The nanobody in this study covered a patch made mostly of loops on TnsA, the endonuclease subunit of a heteromeric transposase from Gammaproteobacteria. The patch mixed a tryptophan and a valine with polar side chains, acidic groups and accessible backbone. Nothing was measured at the bench: all structures and effects on binding were computed predictions.

Target sequence: MNFLKKFRRSHVGAVDQQLLLDTLQKLGQSTINQLPAHIFKDKTNVLKGIHQVWALVAKRMIACDLYCPLTAETVIWVNQNDAFVRNI

Starting nanobody sequence: QVQLVESGGGSVQPGESLRLSCQASGRDSNPKIVAWYRQAPGKQRELVARIIGDTRTNYGDSAWGRFTISRDNTRNTVYLQMTSLNVEDTAVYYCNGANRDSVPGGKTHFYWGRGTQVTVSS

Backbone model:
């Protein structure tokens, strides 16, 4: 079972989803680890945010390079309906 | 430290072409992921094109079918070839690079150029 399948059905609340996507859009690009740290100040919410970012990748709302190992340093950007990432 | 320098901007008429260049400082710097973004006055910055490694690309909606991103590793330069320009393409174009430290536990660093102005007007 690939890494992203376990996140596909994870819930992401509408407020957190909008904050993550808006922040990523303003940054252009970020990483799995760095994006939640731009939004949340406490360690617990940053860790929840990391899980939420992976969920948004699995849902194809956030894109990344799938030909490289998926780690906390994976570079991410808002999905622009790119055919490269449509077939996760 | 990596520095990114954009060039090739200028004023052109609708229907004309331009090629933008993004050159990384120092030949030991080679950001794996390089993207072109643009920002028109009063608008949000938007993706134009991204190249990942040597050959993998993706494009923003505004660039579809008209723009091509490419890389020349011998010059440490990423190009954006723009054709069929129209007034809606008027913006500052920014180059953005991402690279990871090679040390254990290394972080990813992001670099922005200062931008190059493209103006399309009759």

Residues were numbered sequentially along each chain, not by an antibody scheme. At the start, the binder's Lys32 and Arg56 formed salt bridges with target Asp65, while its Ile33, Arg50 and Ile52 covered target Val75 and Trp77. CDR3 spanned target Gln29, Thr31 and Glu73. Each mutant was built on and compared with the best design so far, the current lead.

The first mutant combined Ile52Gly, Asn96Ser, Thr108Gln and Phe110Tyr, and by the model it was far less likely to bind. In the lead, CDR2 Ile52 rested against target Asp65 and Trp77. In CDR3, Asn96 and Thr108 hydrogen-bonded to target Gln29 and Glu73 respectively, and Phe110 lay across target Gln29, Ser30, Thr31 and Val75. The mutant could not be placed reliably, so its new contacts were unknown, though glycine left no side chain to fill the isoleucine's space.

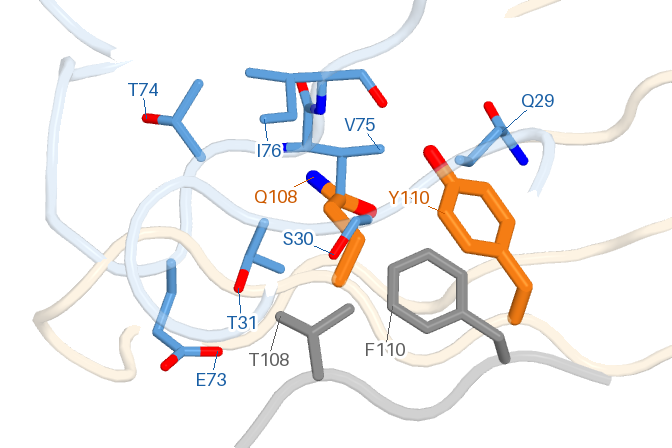
Phe110Tyr and Thr108Gln are overlaid on the lead's pose near target Gln29, Thr31 and Glu73, with old side chains gray, new ones orange and target residues blue. The close-ups each come from a single predicted structure, whose polar contacts are dashed; the discussion ignores those that don't recur across predictions.

Asn58Tyr, Arg100Asp, Gly106His and Phe110His together made predicted binding much less likely. The lead's CDR3 Arg100 lay against target Glu73, so aspartate may have brought like charges together. Histidine also offered a smaller, more polar ring where the binder's Phe110 had met target Val75. With no dependable structure for the mutant, both explanations remained inferences.

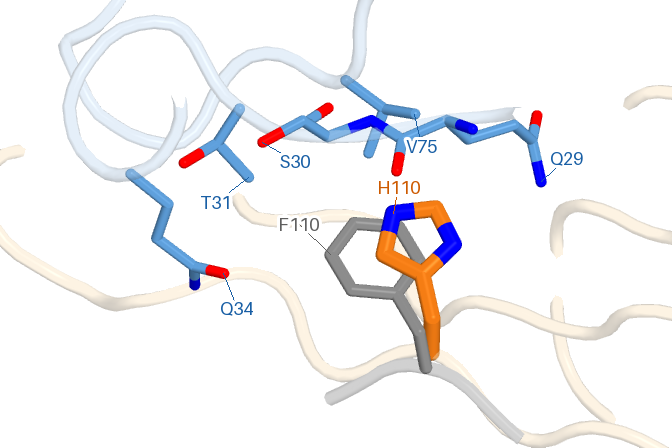
Phe110His is overlaid on the lead's pose beside target Gln29, Thr31 and Val75.

With Tyr59Ala, Thr108Gln and Phe110Leu, the modelled chance of binding fell sharply. Binder Tyr59 had no lasting contact, whereas Thr108 hydrogen-bonded to both the side chain and backbone of target Glu73. A longer glutamine might have overshot that close fit, and leucine lacked the flat face of Phe110. The model settled on no clear arrangement.

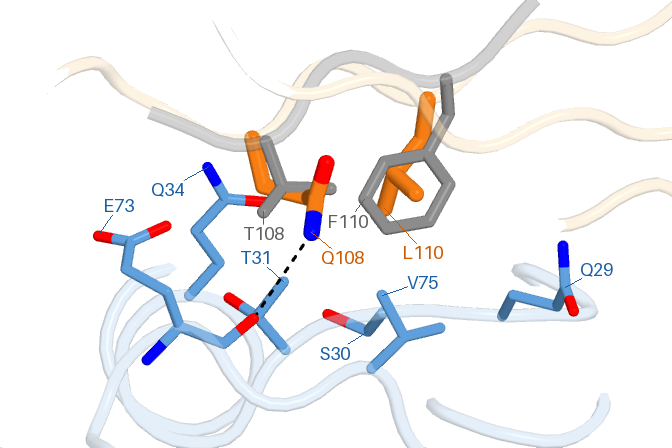
Thr108Gln and Phe110Leu appear with target Gln29, Thr31, Glu73 and Val75.

The next mutant carried Ile52Val, Gly106Thr, Thr108Ser and Phe110Tyr, and the model judged it far less likely to bind. Its placement was uncertain, although most of these edits were conservative. Serine dropped a methyl group where the binder had leaned on target Thr31, tyrosine added a hydroxyl to a ring already in contact, and replacing glycine may have restricted CDR3 near target Glu73.

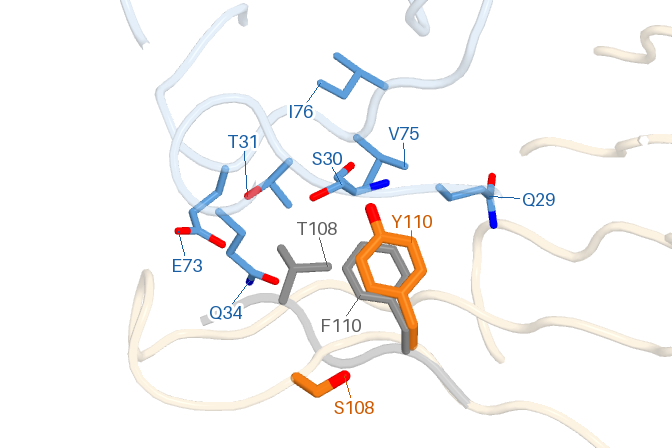
Phe110Tyr and Thr108Ser are superimposed on the lead's pose near target Gln29, Thr31 and Glu73.

Asn58Glu, Ala98Ser, Thr108Asp and Phe110Val gave a design much less likely to bind, by the model. Binder Asn58 and Ala98 had only grazed target Trp77 and Val75 respectively. No reliable complex emerged, but Asp108 could have been repelled by target Glu73, and valine was probably too small to cover the surface beneath the phenylalanine.

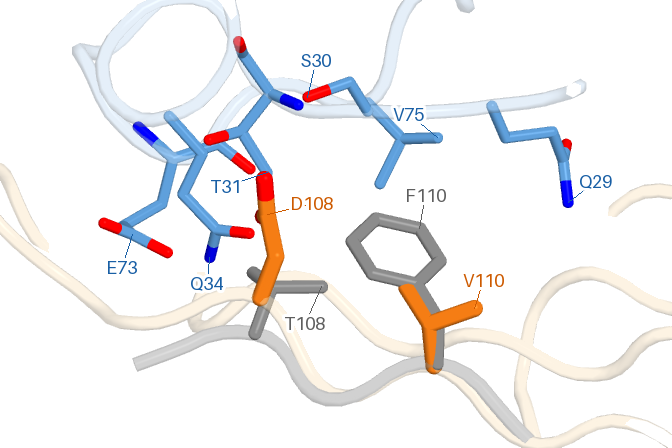
Thr108Asp and Phe110Val are set on the lead's pose beside target Thr31, Glu73 and Val75.

Ser29Ile, Lys32Arg, Ile52Val and Ala98Ser made the nanobody more likely to bind in the model, and all four entered the current lead. In CDR1, Arg32 kept the salt bridge to target Asp65 and also reached target Cys68, while Ile29 made no lasting contact. Binder Val52 still met target Asp65 and Trp77, and Ser98 supplied a hydrogen bond to target Gln29, whose amide suits a small hydroxyl partner. Elsewhere, binder Ile33 gained contact with target Trp77, Arg50 let go of target Gln29, and Thr108 lost a backbone bond to target Gln34. The gains plausibly outweighed the losses, but no edit was tested alone.

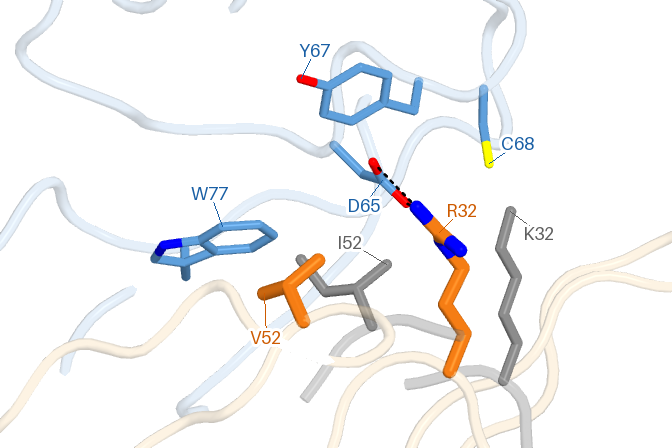
Lys32Arg and Ile52Val are shown with target Asp65, Cys68 and Trp77.

On this lead, Ile33Arg, Arg50Leu, Val52Ile and Phe110Tyr left computed binding far less likely. The binder's Ile33 had nestled against target Val75 and Trp77, a nonpolar setting that probably suited arginine poorly. The other edited positions also touched the target, at Trp77 or around Gln29, and without a trustworthy structure their effects could not be separated.

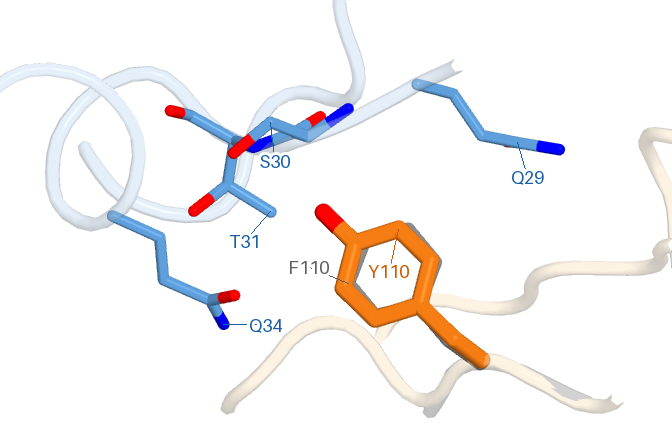
Phe110Tyr is overlaid on the lead's pose near target Gln29, Ser30 and Thr31.

The model found a mutant with Asn58Ser, Arg100Lys, Gly106Ala and Thr108Asn much less likely to bind. In the current lead, Arg100 hydrogen-bonded to the backbone of target Pro69 and Glu73. Lysine kept the charge but lacked arginine's broad array of donors, and asparagine may have disturbed the threonine's bonds to target Glu73. The new contacts could not be resolved.

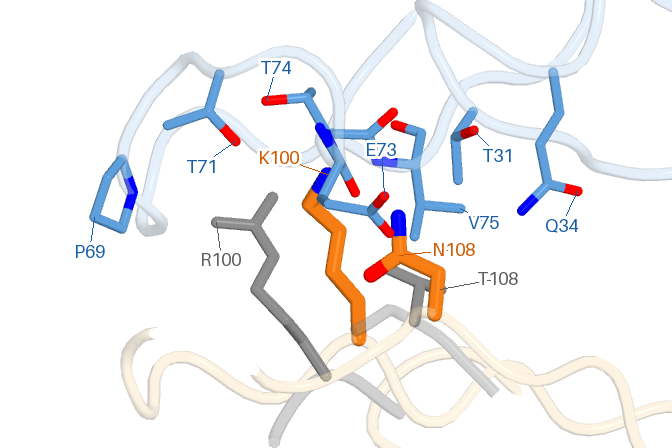
Arg100Lys and Thr108Asn are placed on the lead's pose with target Thr31, Pro69 and Glu73.

After Asn96Phe, Gly97Tyr and Arg100Tyr, the predicted likelihood of binding dropped steeply. Binder Asn96 had hydrogen-bonded to target Gln29, with Gly97 just brushing it. Aromatic rings may have crowded that spot, while Tyr100 was unlikely to reproduce arginine's bonds to the target backbone. No convincing complex was found.

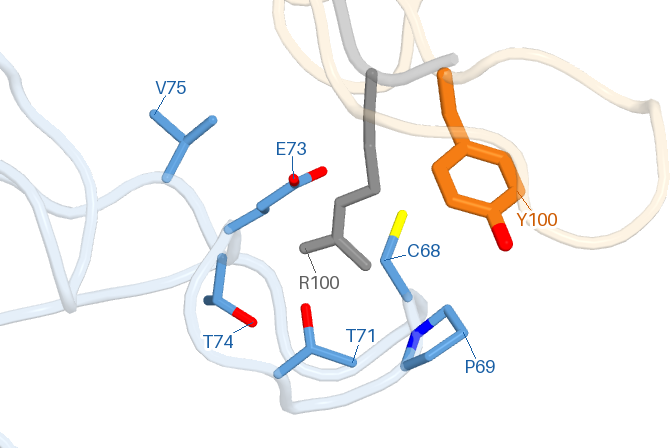
Arg100Tyr appears beside target Pro69, Thr71 and Glu73.

Ile33Leu, Arg56Ser and Ser98Asp produced a mutant that was less likely to bind, by the model. Binder Leu33 preserved contact with target Val75 and Trp77, but Ser56 gave up the salt bridge to target Asp65 and the contact with Tyr67. Binder Asp98 lost the hydrogen bond to target Gln29 and sat against Val75, probably a poor neighbor for a charge. The nanobody shifted, restoring the bond from its Arg50 to target Gln29 but losing framework packing at target Gly28 and Gln80.

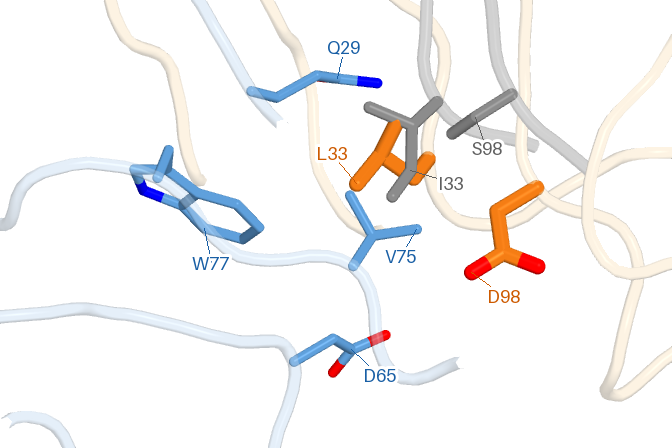
Ile33Leu and Ser98Asp are shown with target Gln29, Val75 and Trp77.

Next came Ile33Thr, Arg100Val and Thr108Tyr, which the model rated far less likely to bind. Threonine brought polarity toward target Val75 and Trp77, valine had no side-chain donors for the target backbone, and tyrosine was perhaps too bulky between target Thr31 and Glu73. These readings rested on the lead's contacts, since the mutant's position was unclear.

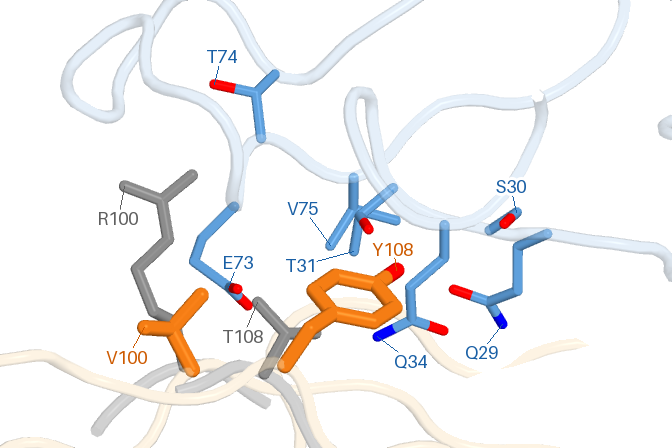
Thr108Tyr and Arg100Val are superimposed on the lead's pose near target Thr31, Glu73 and Thr74.

With Val34Met, Tyr59Ala, Ser102Arg and Val103Gly, modelled binding became more likely, and this mutant took over as the current lead. None of the original residues had touched the target steadily, and afterward only CDR2 Ala59 skimmed target Gln80. The nanobody shifted so that its Arg50 bonded to target Gln29 and its Phe110 met target Val75, while its Arg32, Ile33 and Leu47 lost contact with target Cys68, Trp77 and Gln80 respectively. The contacts did not clearly explain the gain.

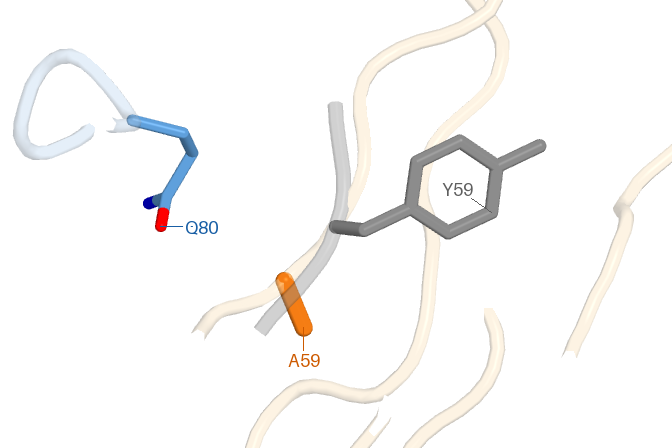
Tyr59Ala is shown near target Gln80, with the previous binder laid onto the new pose.

Ile33Leu, Arg50Thr, Arg100Tyr and Thr108Val greatly lowered the computed chance of binding. The lead's Arg50 had hydrogen-bonded to target Gly28 and Gln29, and its Arg100 to target Pro69 and Thr74. Valine copied the shape of binder Thr108 without its hydroxyl. Changing so many polar groups together may explain why no firm placement was found.

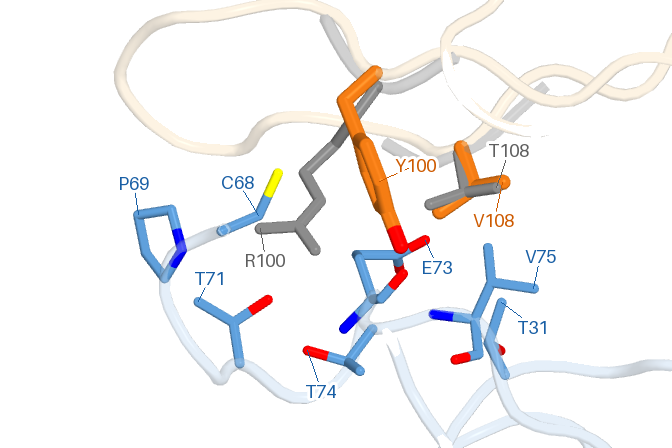
Arg100Tyr and Thr108Val are overlaid on the lead's pose beside target Pro69, Glu73 and Thr74.

The mutant bearing Arg50Ile, Arg56Pro and Asn99Ser was far more likely to bind, by the model, and became the current lead. In CDR2, Ile50 traded arginine's hydrogen bonds for close packing against target Gln29 and stayed against Trp77. The binder's framework Tyr37 now bonded to both the side chain and backbone of target Gln29, and its Asn58 met target Gln80. Binder positions 56 and 99 had no lasting contact just before or after the edits. A compact hydrophobic residue may have let Tyr37 engage, although proline could also have helped by stiffening CDR2.

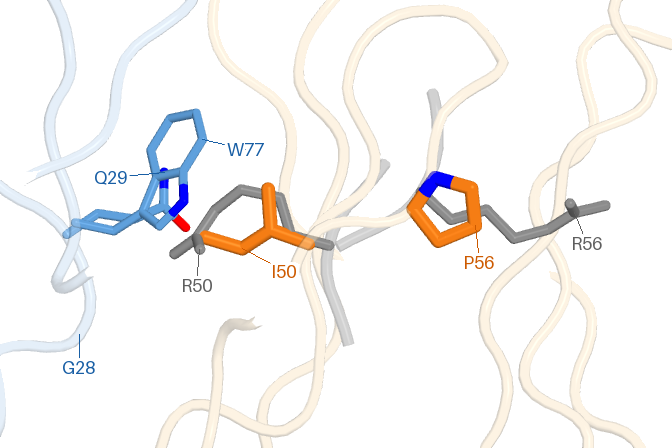
Arg50Ile and Arg56Pro appear with target Gly28, Gln29 and Trp77.

Adding Ala59Phe, Asn96Ser, Arg100Asn and Gly106Asp made predicted binding much less likely. Binder Arg100 had bonded to target Pro69, Thr71 and Thr74 and lain along Glu73, whereas the shorter asparagine held none of them. Binder Phe59 lost alanine's contact with target Trp77, Ser96 no longer brushed target Gln29, and Asp106 put an acid near target Glu73. Binder Tyr37, Thr57 and Asn58 also lost packing, suggesting damage across the interface.

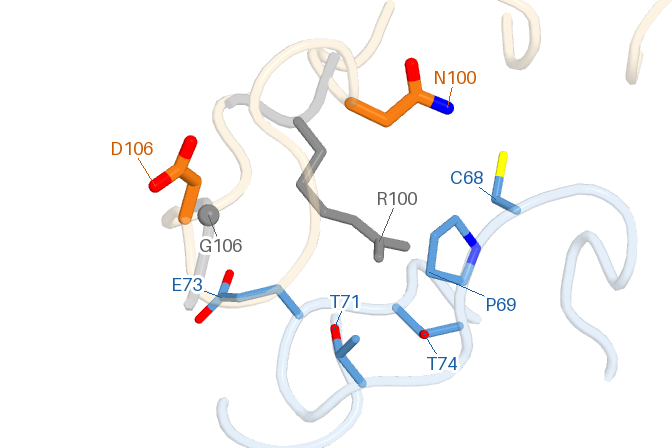
Arg100Asn and Gly106Asp are shown near target Pro69, Thr71, Glu73 and Thr74.

Gly106Arg, Lys107Arg and Thr108Asn left the nanobody less likely to bind in the model. Neither arginine formed a salt bridge with target Glu73: Arg106 only skimmed that loop, and Arg107 made no lasting contact. Binder Asn108 kept a bond to the backbone of target Glu73 but lost the one from its own backbone, along with the contact at target Thr31. Binder Phe110 also left target Gln29, so CDR3 probably sat less snugly.

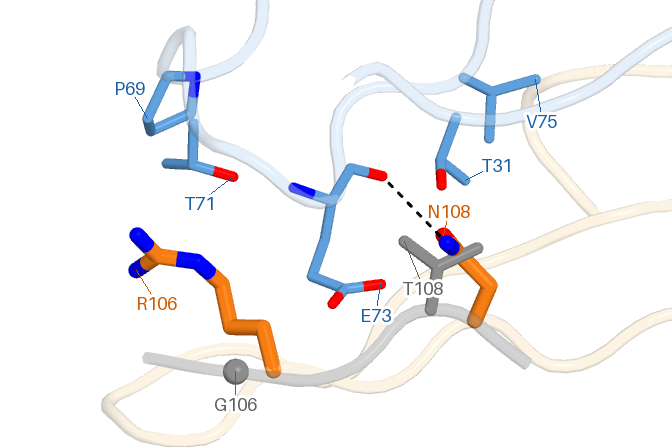
Thr108Asn and Gly106Arg appear beside target Thr31, Pro69, Thr71 and Glu73.

For Val52Ile, Asn96Gln, Arg100Gly and Phe110Tyr, the model indicated a far lower likelihood of binding. Glycine removed the side chain that had gripped the target loop from Pro69 to Thr74, while the other edits added bulk near target Trp77 and Gln29. Either change could have mattered, as the complex was too uncertain to interpret.

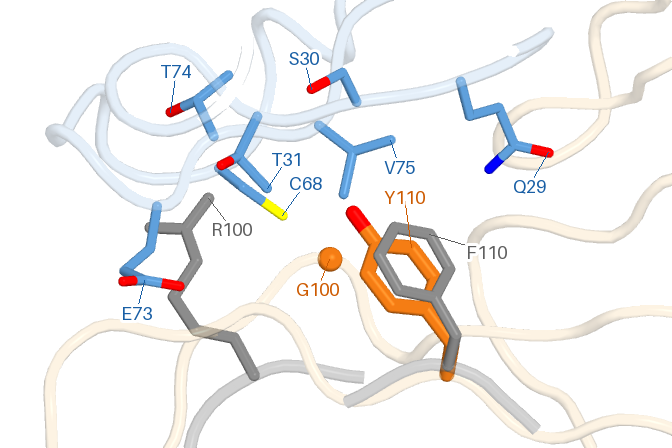
Arg100Gly and Phe110Tyr are set on the lead's pose near target Gln29, Glu73 and Val75.

The best design overall was the lead completed by Arg50Ile, Arg56Pro and Asn99Ser, which also carried Ser29Ile, Lys32Arg, Val34Met, Ile52Val, Tyr59Ala, Ala98Ser, Ser102Arg and Val103Gly. By the model, it was far more likely to bind than the starting nanobody, and its interface was predicted with confidence.

Final nanobody sequence: QVQLVESGGGSVQPGESLRLSCQASGRDINPRIMAWYRQAPGKQRELVAIIVGDTPTNAGDSAWGRFTISRDNTRNTVYLQMTSLNVEDTAVYYCNGSSRDRGPGGKTHFYWGRGTQVTVSS

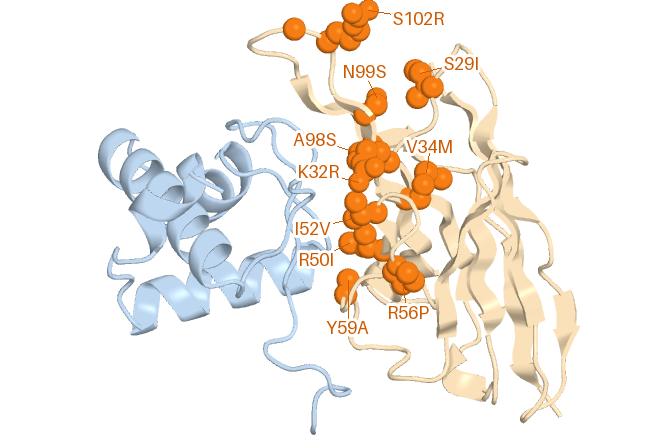
The final complex shows the target in pale blue and the binder in pale orange, with side chains that differ from the start as orange spheres.

Against this surface, the predictions favored compact hydrophobic binder residues around target Val75 and Trp77: Ile33, Ile50, Val52 and Ala59. Around that center, they favored a positive side chain at binder position 32 for target Asp65 and a hydrogen-bonding Tyr37 for target Gln29. The binder's framework Trp64 extended the interface to target Val85 and Arg86.

In CDR3, the predictions favored the long reach and donors of Arg100 for the target's Pro69 to Thr74 loop, a small, branched Thr108 between target Thr31 and Glu73, and the plain aromatic ring of Phe110 over target Gln29 and Val75. Every mutant that altered any of these three fared worse, even with conservative replacements, although each carried other edits too. With the same caution, the predictions argued against acids near target Glu73, charges against target Val75, and bulky rings at binder positions 96 and 97.